User: The target is an iron chaperone from Enterococcus.

Target sequence: MDAYLHAQPLARQEILTKVRQLIRQGAPEAIEKISYGMPTFWQGENVVHFANFKHHLGFYPTPEAISHFANQLTDYKTSKGAVQFPYSQAIPYELIGDITRWKVAQMEKK

Starting binder: SLVMAAYERFKDKLPPAKSPAQERRDLRLAKTYLRKVNPNISPARLERLANRTMIRIMADGEDPDDEDDDQ

This is the structural model for those sequences.
Amino acid sequence: MDAYLHAQPLARQEILTKVRQLIRQGAPEAIEKISYGMPTFWQGENVVHFANFKHHLGFYPTPEAISHFANQLTDYKTSKGAVQFPYSQAIPYELIGDITRWKVAQMEKK
Amino acid sequence: SLVMAAYERFKDKLPPAKSPAQERRDLRLAKTYLRKVNPNISPARLERLANRTMIRIMADGEDPDDEDDDQ
């Protein structure tokens, strides 16, 4: 995780560090790892992934989360399992945290 | 591009991985295909493009902006 963040452009490291912190707060028992070259939080299964792209933060909270939060994601480009948060807009840190907490809550009900 | 070709090859064949073992198997499949279509690919580029292929599959066709290079 640290090596990934330190390899990113300096201007992005602050944002990515804050995203990491909010996901860690929402998933306090999750393990940080790298999957497919991306920062990943894992707690018996993958909780969420995120990655820096040139013009957006990629967030991969699984298809269940995209569906559940769809009404709060209408202004973002989404796919079945991913959402793009453009750096041209404020990064929605609170929403990232909410999605992460929801994912953990779903996983703990199983 | 090589990533798009691999994505099209696998997008309907690889469900989202639920374990590290499945992630490794899916990466091997992507690498095998990429090496077949580009036999001179360097190991570092192979790893990078295989990872990008798997990300695109997981995102169901998300197109990362302008990072599609053949490096």

Advisor: All structures and outcomes here are computed, so calling an interaction stronger or weaker reflects a prediction, not a measurement.

User: What does A17G do to the binder?

Advisor: Predicted binding is about the same. This loop position only grazes the target's Y36 and N46, with or without alanine's methyl group. The starting binder remains the working design.

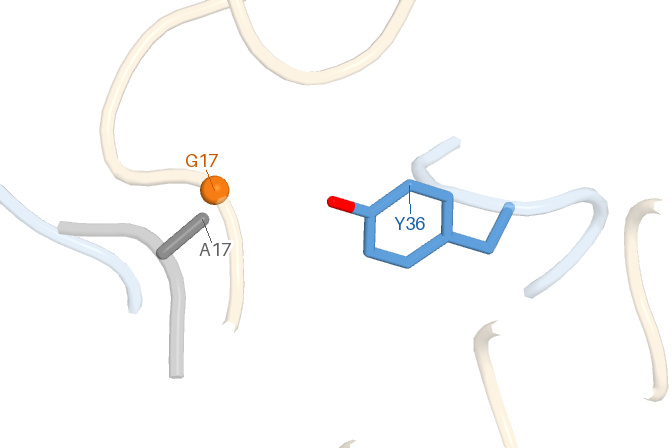
A17G near target Y36, with the old side chain in gray, the new one in orange and the target in blue. Only one of the repeated predictions is pictured each time, with dashes for its possible hydrogen bonds; a bond that most other predictions lack is treated as absent in the text.

User: What about E62L and D65Y together?

Advisor: The pair comes out ahead in the prediction and enters the working design. Loop residue E62 hydrogen-bonds to the target's H56, Y60 and Q84, whereas L62 rests against K77, S79 and Q84. Position 65 moves from target H55 to F53. Binder P20 also gains target W42, while A59 loses Y60. Nonpolar contact may suit this loop better than charge, but neither mutation can be credited alone.

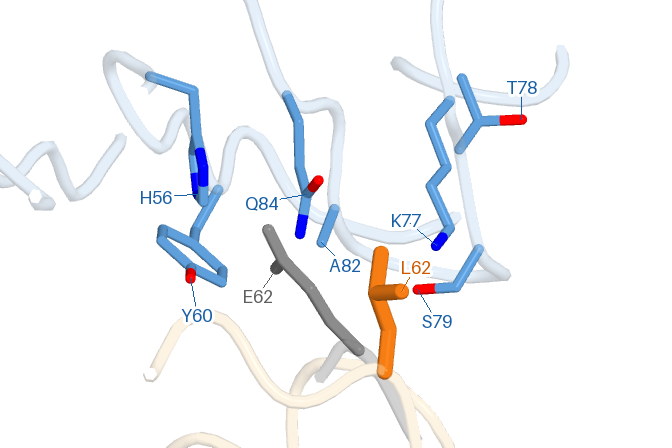
E62L with target H56, Y60, K77, S79 and Q84.

User: And M58V, in helix 3?

Advisor: The modelled interaction holds steady, and the mutation is not kept. Methionine reaches the target's Y36, M38, H49 and Y60, while the shorter valine retains only the tyrosines. Binder A59 regains Y60, and D66 trades a salt bridge with target K54 for a hydrogen bond to H55. These changes may offset one another.

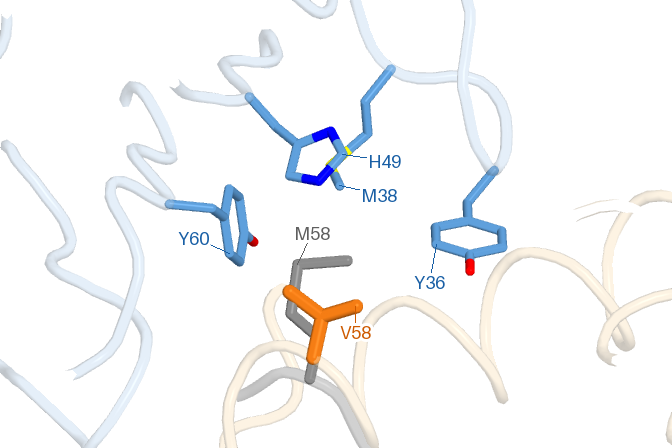
M58V with target Y36, M38, H49 and Y60.

User: How does A59L fare next door?

Advisor: It is expected to hurt, so alanine stays. Leucine keeps the backbone hydrogen bond to target S79 and adds contact with Y60, but binder I55 loses Y60 and L62 loses Q84. The larger side chain may push its neighbors off the surface.

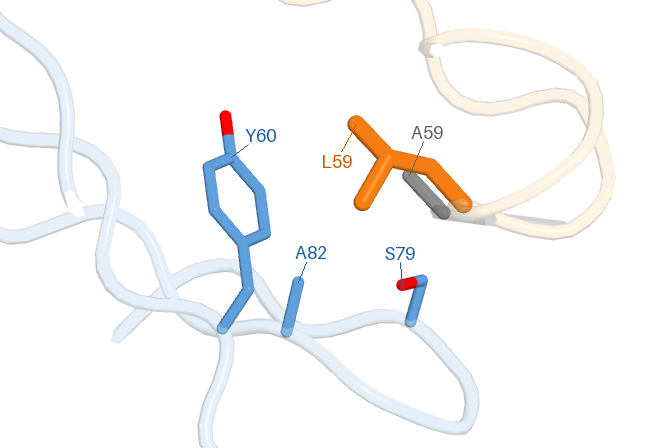
A59L beside target Y60, S79 and A82.

User: What happens with L27I, in helix 2?

Advisor: The prediction is essentially level, and the working design keeps leucine. Isoleucine lies against target Y36, which leucine only brushes in this design, but the closer contact brings no evident benefit.

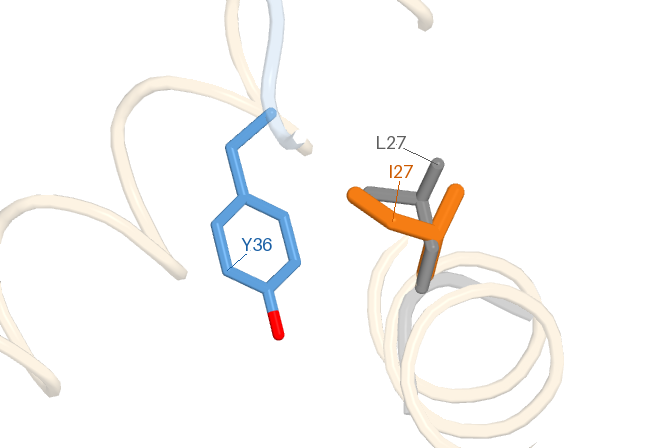
L27I beside target Y36.

User: What does M58N do?

Advisor: Predicted binding is far weaker, and the mutation is dropped. Methionine's contacts with target Y36, M38, H49 and Y60 give way to a glancing approach to Y36 and G81. Since valine is tolerated, shortening alone is an unlikely cause. A polar amide probably suits this largely aromatic patch poorly.

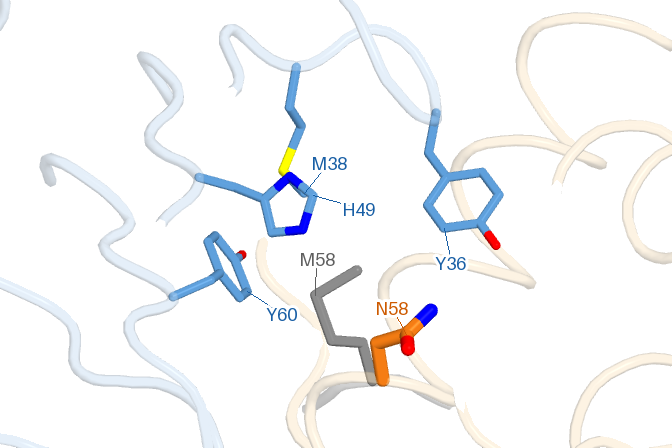
M58N with target Y36, M38, H49 and Y60.

User: And E23K, in helix 2?

Advisor: By the model, this design is much less likely to bind, so E23 stays. Glutamate forms a salt bridge with target K33 and hydrogen bonds to S35 and N46. Lysine loses these, keeping only the contact with Y36, and presumably repels K33. Binder M58 also loses Y36, although L62 gains T78.

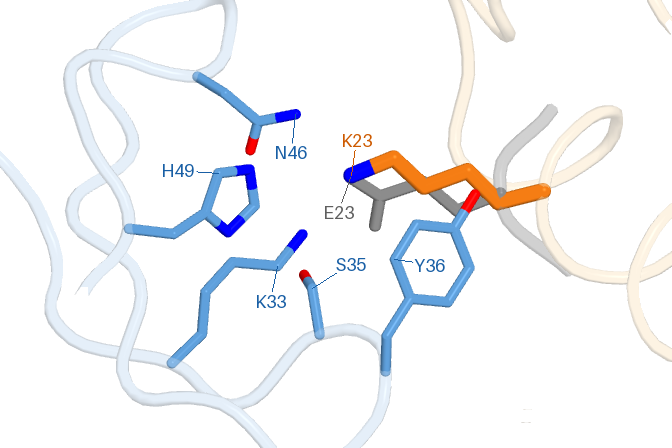
E23K among target K33, S35, Y36 and N46.

User: What about D60G, just after helix 3?

Advisor: The modelled interaction gets stronger, and G60 joins the working design. Aspartate leans on target K80, which glycine hardly reaches. However, binder A59 gains contact with target Y60 and a hydrogen bond to G81, main chain to main chain. Glycine's flexibility may let the helix end settle closer, outweighing the lost salt bridge between binder D66 and target K54.

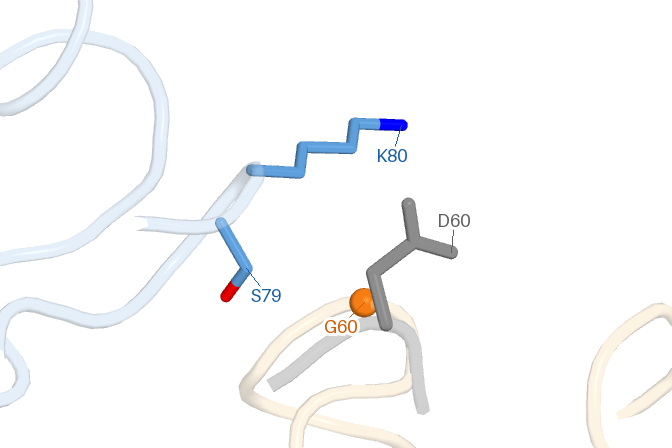
D60G beside target S79 and K80.

User: How does M58V fare with G60 in place?

Advisor: This time it comes out ahead in the prediction and is carried forward. Valine keeps the target's Y36 and Y60 and gives up H49. The contacts do not explain the gain, though a compact side chain may fit better beside the altered helix end. A mutation's effect can depend on its surroundings.

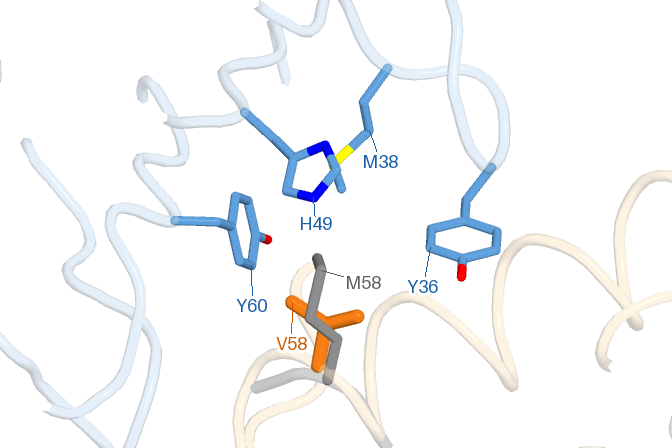
M58V with target Y36, M38, H49 and Y60.

User: What if I55V and D66W are combined?

Advisor: Predicted binding weakens, and neither is kept. In helix 3, valine touches target M38 and Y60 just as isoleucine does. Loop residue D66 skims target K54 and H55, while tryptophan finds no lasting partner. A looser fit at 55 or an exposed ring at 66 could be responsible, but the two cannot be separated.

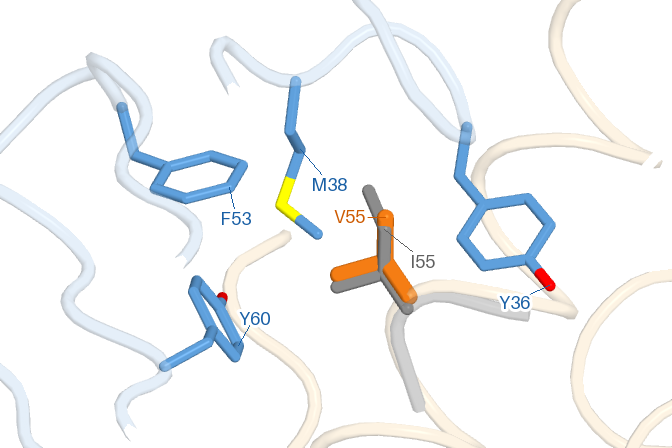
I55V with target Y36, M38, F53 and Y60.

User: What about reversing a charge with R28E?

Advisor: It is expected to make little difference, and R28 stays. Neither side chain holds a contact with the target from this spot in helix 2, which probably explains the tolerance.

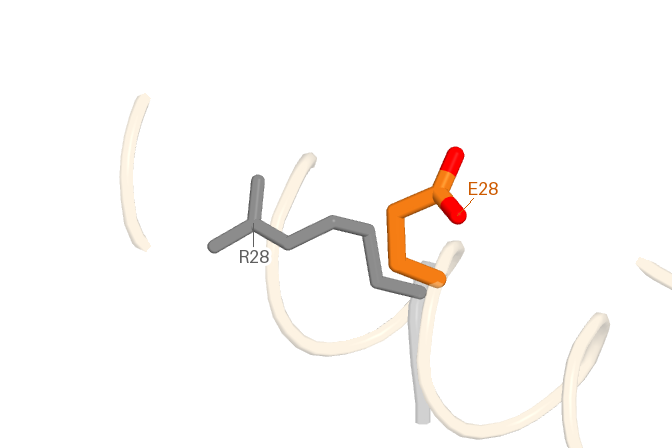
R28E, with no target residue close enough to be drawn.

User: And A17G on the present working design?

Advisor: Here it falls behind in the prediction and is left out. Both residues still just graze target Y36 and N46, so the contacts offer no explanation for the difference from its earlier neutral result.

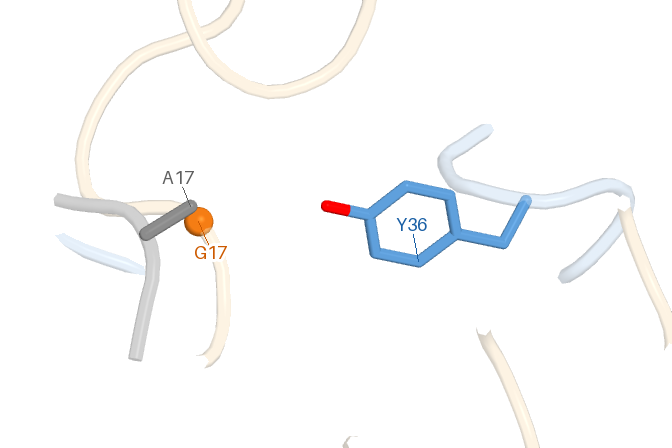
A17G near target Y36.

User: How do E23P and P64R do together?

Advisor: The modelled interaction gets much weaker, and both are discarded. P23 touches target S35 and Y36 but loses glutamate's salt bridge and hydrogen bonds. In the loop, R64 largely leaves target F53, where proline sits. Binder D26 gains Y36 and V58 gains M38, but I55 loses Y60 and A59 loses its backbone bonds to K80 and G81. Removing E23 is a plausible cause, given E23K, though P64R may contribute.

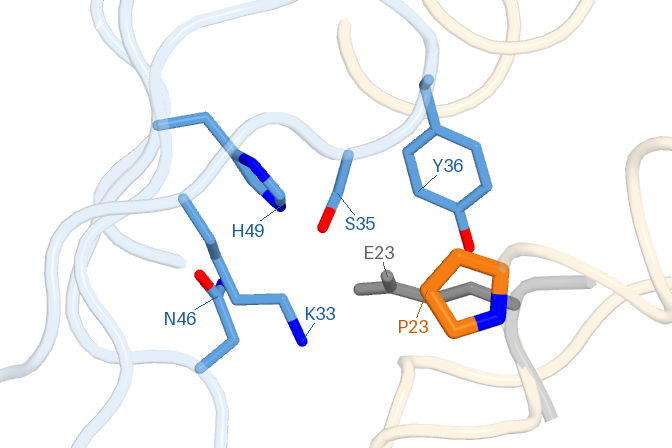
E23P among target K33, S35, Y36 and N46.

User: What does L29I change?

Advisor: The design is about as likely to bind, by the model, and leucine is retained. Neither residue at this helix 2 position stays in touch with the target. Binder P20 picks up target K33 without evident benefit.

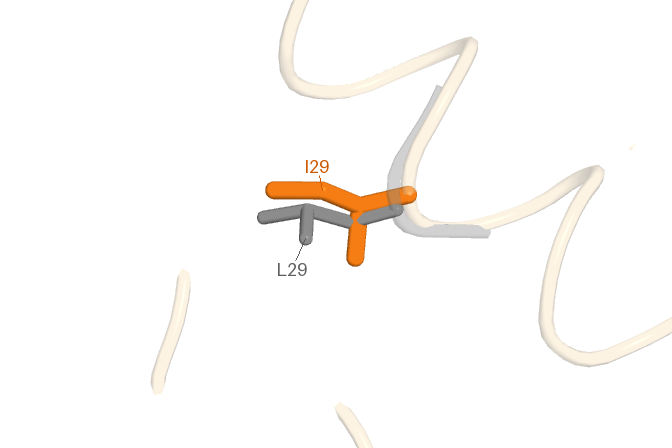
L29I, with no target residue near enough to be shown.

User: And L27V?

Advisor: It is expected to help, and V27 enters the working design. Both side chains lie against target Y36, so the contacts leave the gain unexplained. Isoleucine, also branched near the backbone, was neutral in an earlier design, so valine's smaller size may matter more than its branching.

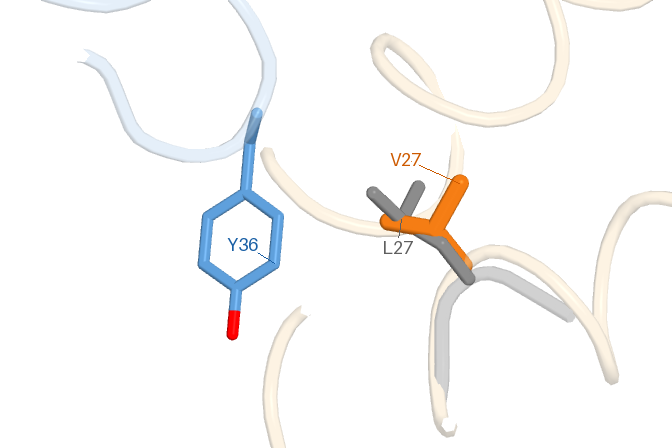
L27V beside target Y36.

User: What about V27G with I55E?

Advisor: This pair comes out far behind in the prediction and is not adopted. Binder V27 covers target Y36 and I55 covers M38 and Y60, but the mutant cannot be placed reliably, so its contacts are unknown. Glycine removes a side chain and can loosen a helix, while glutamate brings charge to a nonpolar patch. Either could be costly.

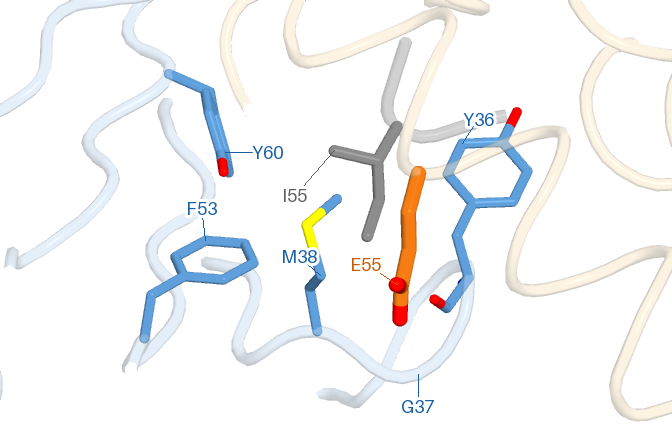
I55E with target Y36, M38, F53 and Y60.

User: What does D63E do in the loop?

Advisor: Predicted binding is much weaker, so D63 stays. Aspartate scarcely meets target Q84, while the longer glutamate touches F53 and hydrogen-bonds to H56, Y60 and Q84. Binder L62 gains T78 and A82 too. Yet A59 loses its backbone bonds to K80 and G81, and P20 loses W42. Reaching the new partners may pull the binder out of a better position.

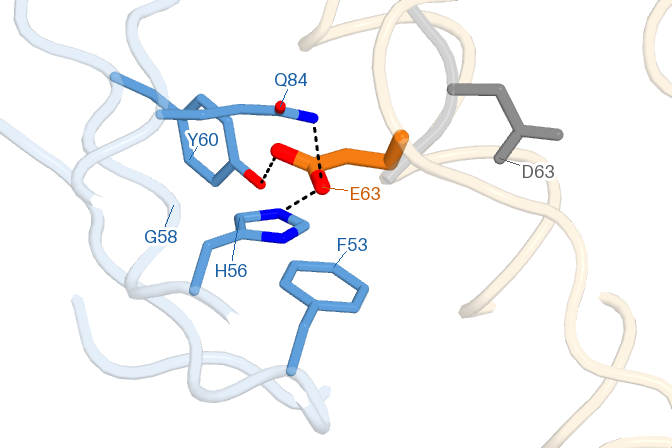
D63E with target F53, H56, Y60 and Q84.

User: And A59Q?

Advisor: The model makes binding far less likely, and alanine is kept. Glutamine retains target Y60 and the backbone bond to S79 and adds A82, but loses the backbone bonds to K80 and G81. Binder I55 and V58 both lose Y60, and P20 loses W42. As with leucine, the likely problem is too much bulk.

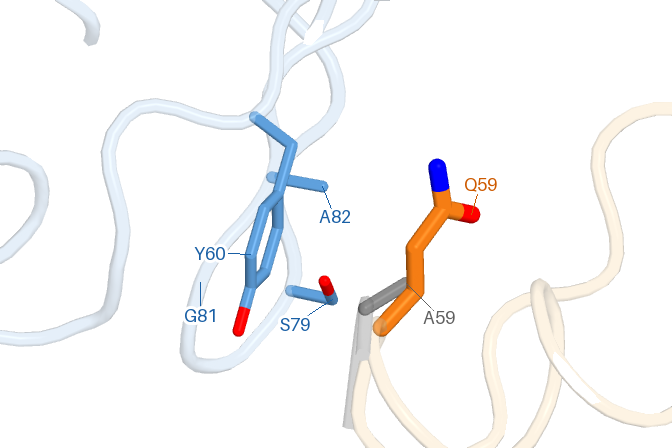
A59Q with target Y60, S79, G81 and A82.

User: Which design is best overall?

Advisor: The one carrying L27V, M58V, D60G, E62L and D65Y. Its predicted binding is far stronger than the starting binder's, and its interface is modelled with confidence.

Final binder: SLVMAAYERFKDKLPPAKSPAQERRDVRLAKTYLRKVNPNISPARLERLANRTMIRIVAGGLDPYDEDDDQ

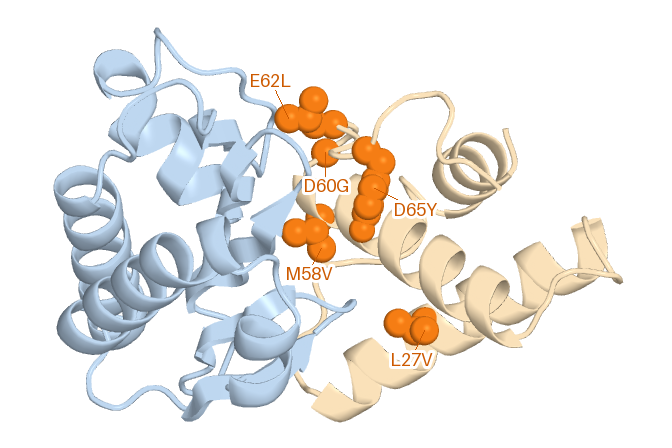
The final complex, with the target in pale blue, the binder in pale orange and side chains that differ from the start as orange spheres.

User: What does this target want from a binder?

Advisor: The predictions favor a snug, mostly nonpolar surface over the target's Y36, M38 and Y60. Binder V27, N51, M54 and V58 surround Y36, while I55 covers M38 and shares Y60 with V58 and A59. Valine suits both 27 and 58. Beside this patch, they favor glutamate at 23, paired with target K33, S35 and N46, while P20 rests on K33 and W42.

At the end of helix 3, they favor a small A59 and a flexible G60, which appear to let the backbone bond to target S79, K80 and G81. In the following loop, L62 lies along target K77, S79 and Q84, and P64 and Y65 meet F53, with L62 and Y65 supported only as a pair.

The predictions disfavor lysine at 23, asparagine at 58, larger residues at 59, glutamate at 63, and glycine at 27 combined with glutamate at 55. Above all, they favor preserving the existing fit over adding contacts that displace it.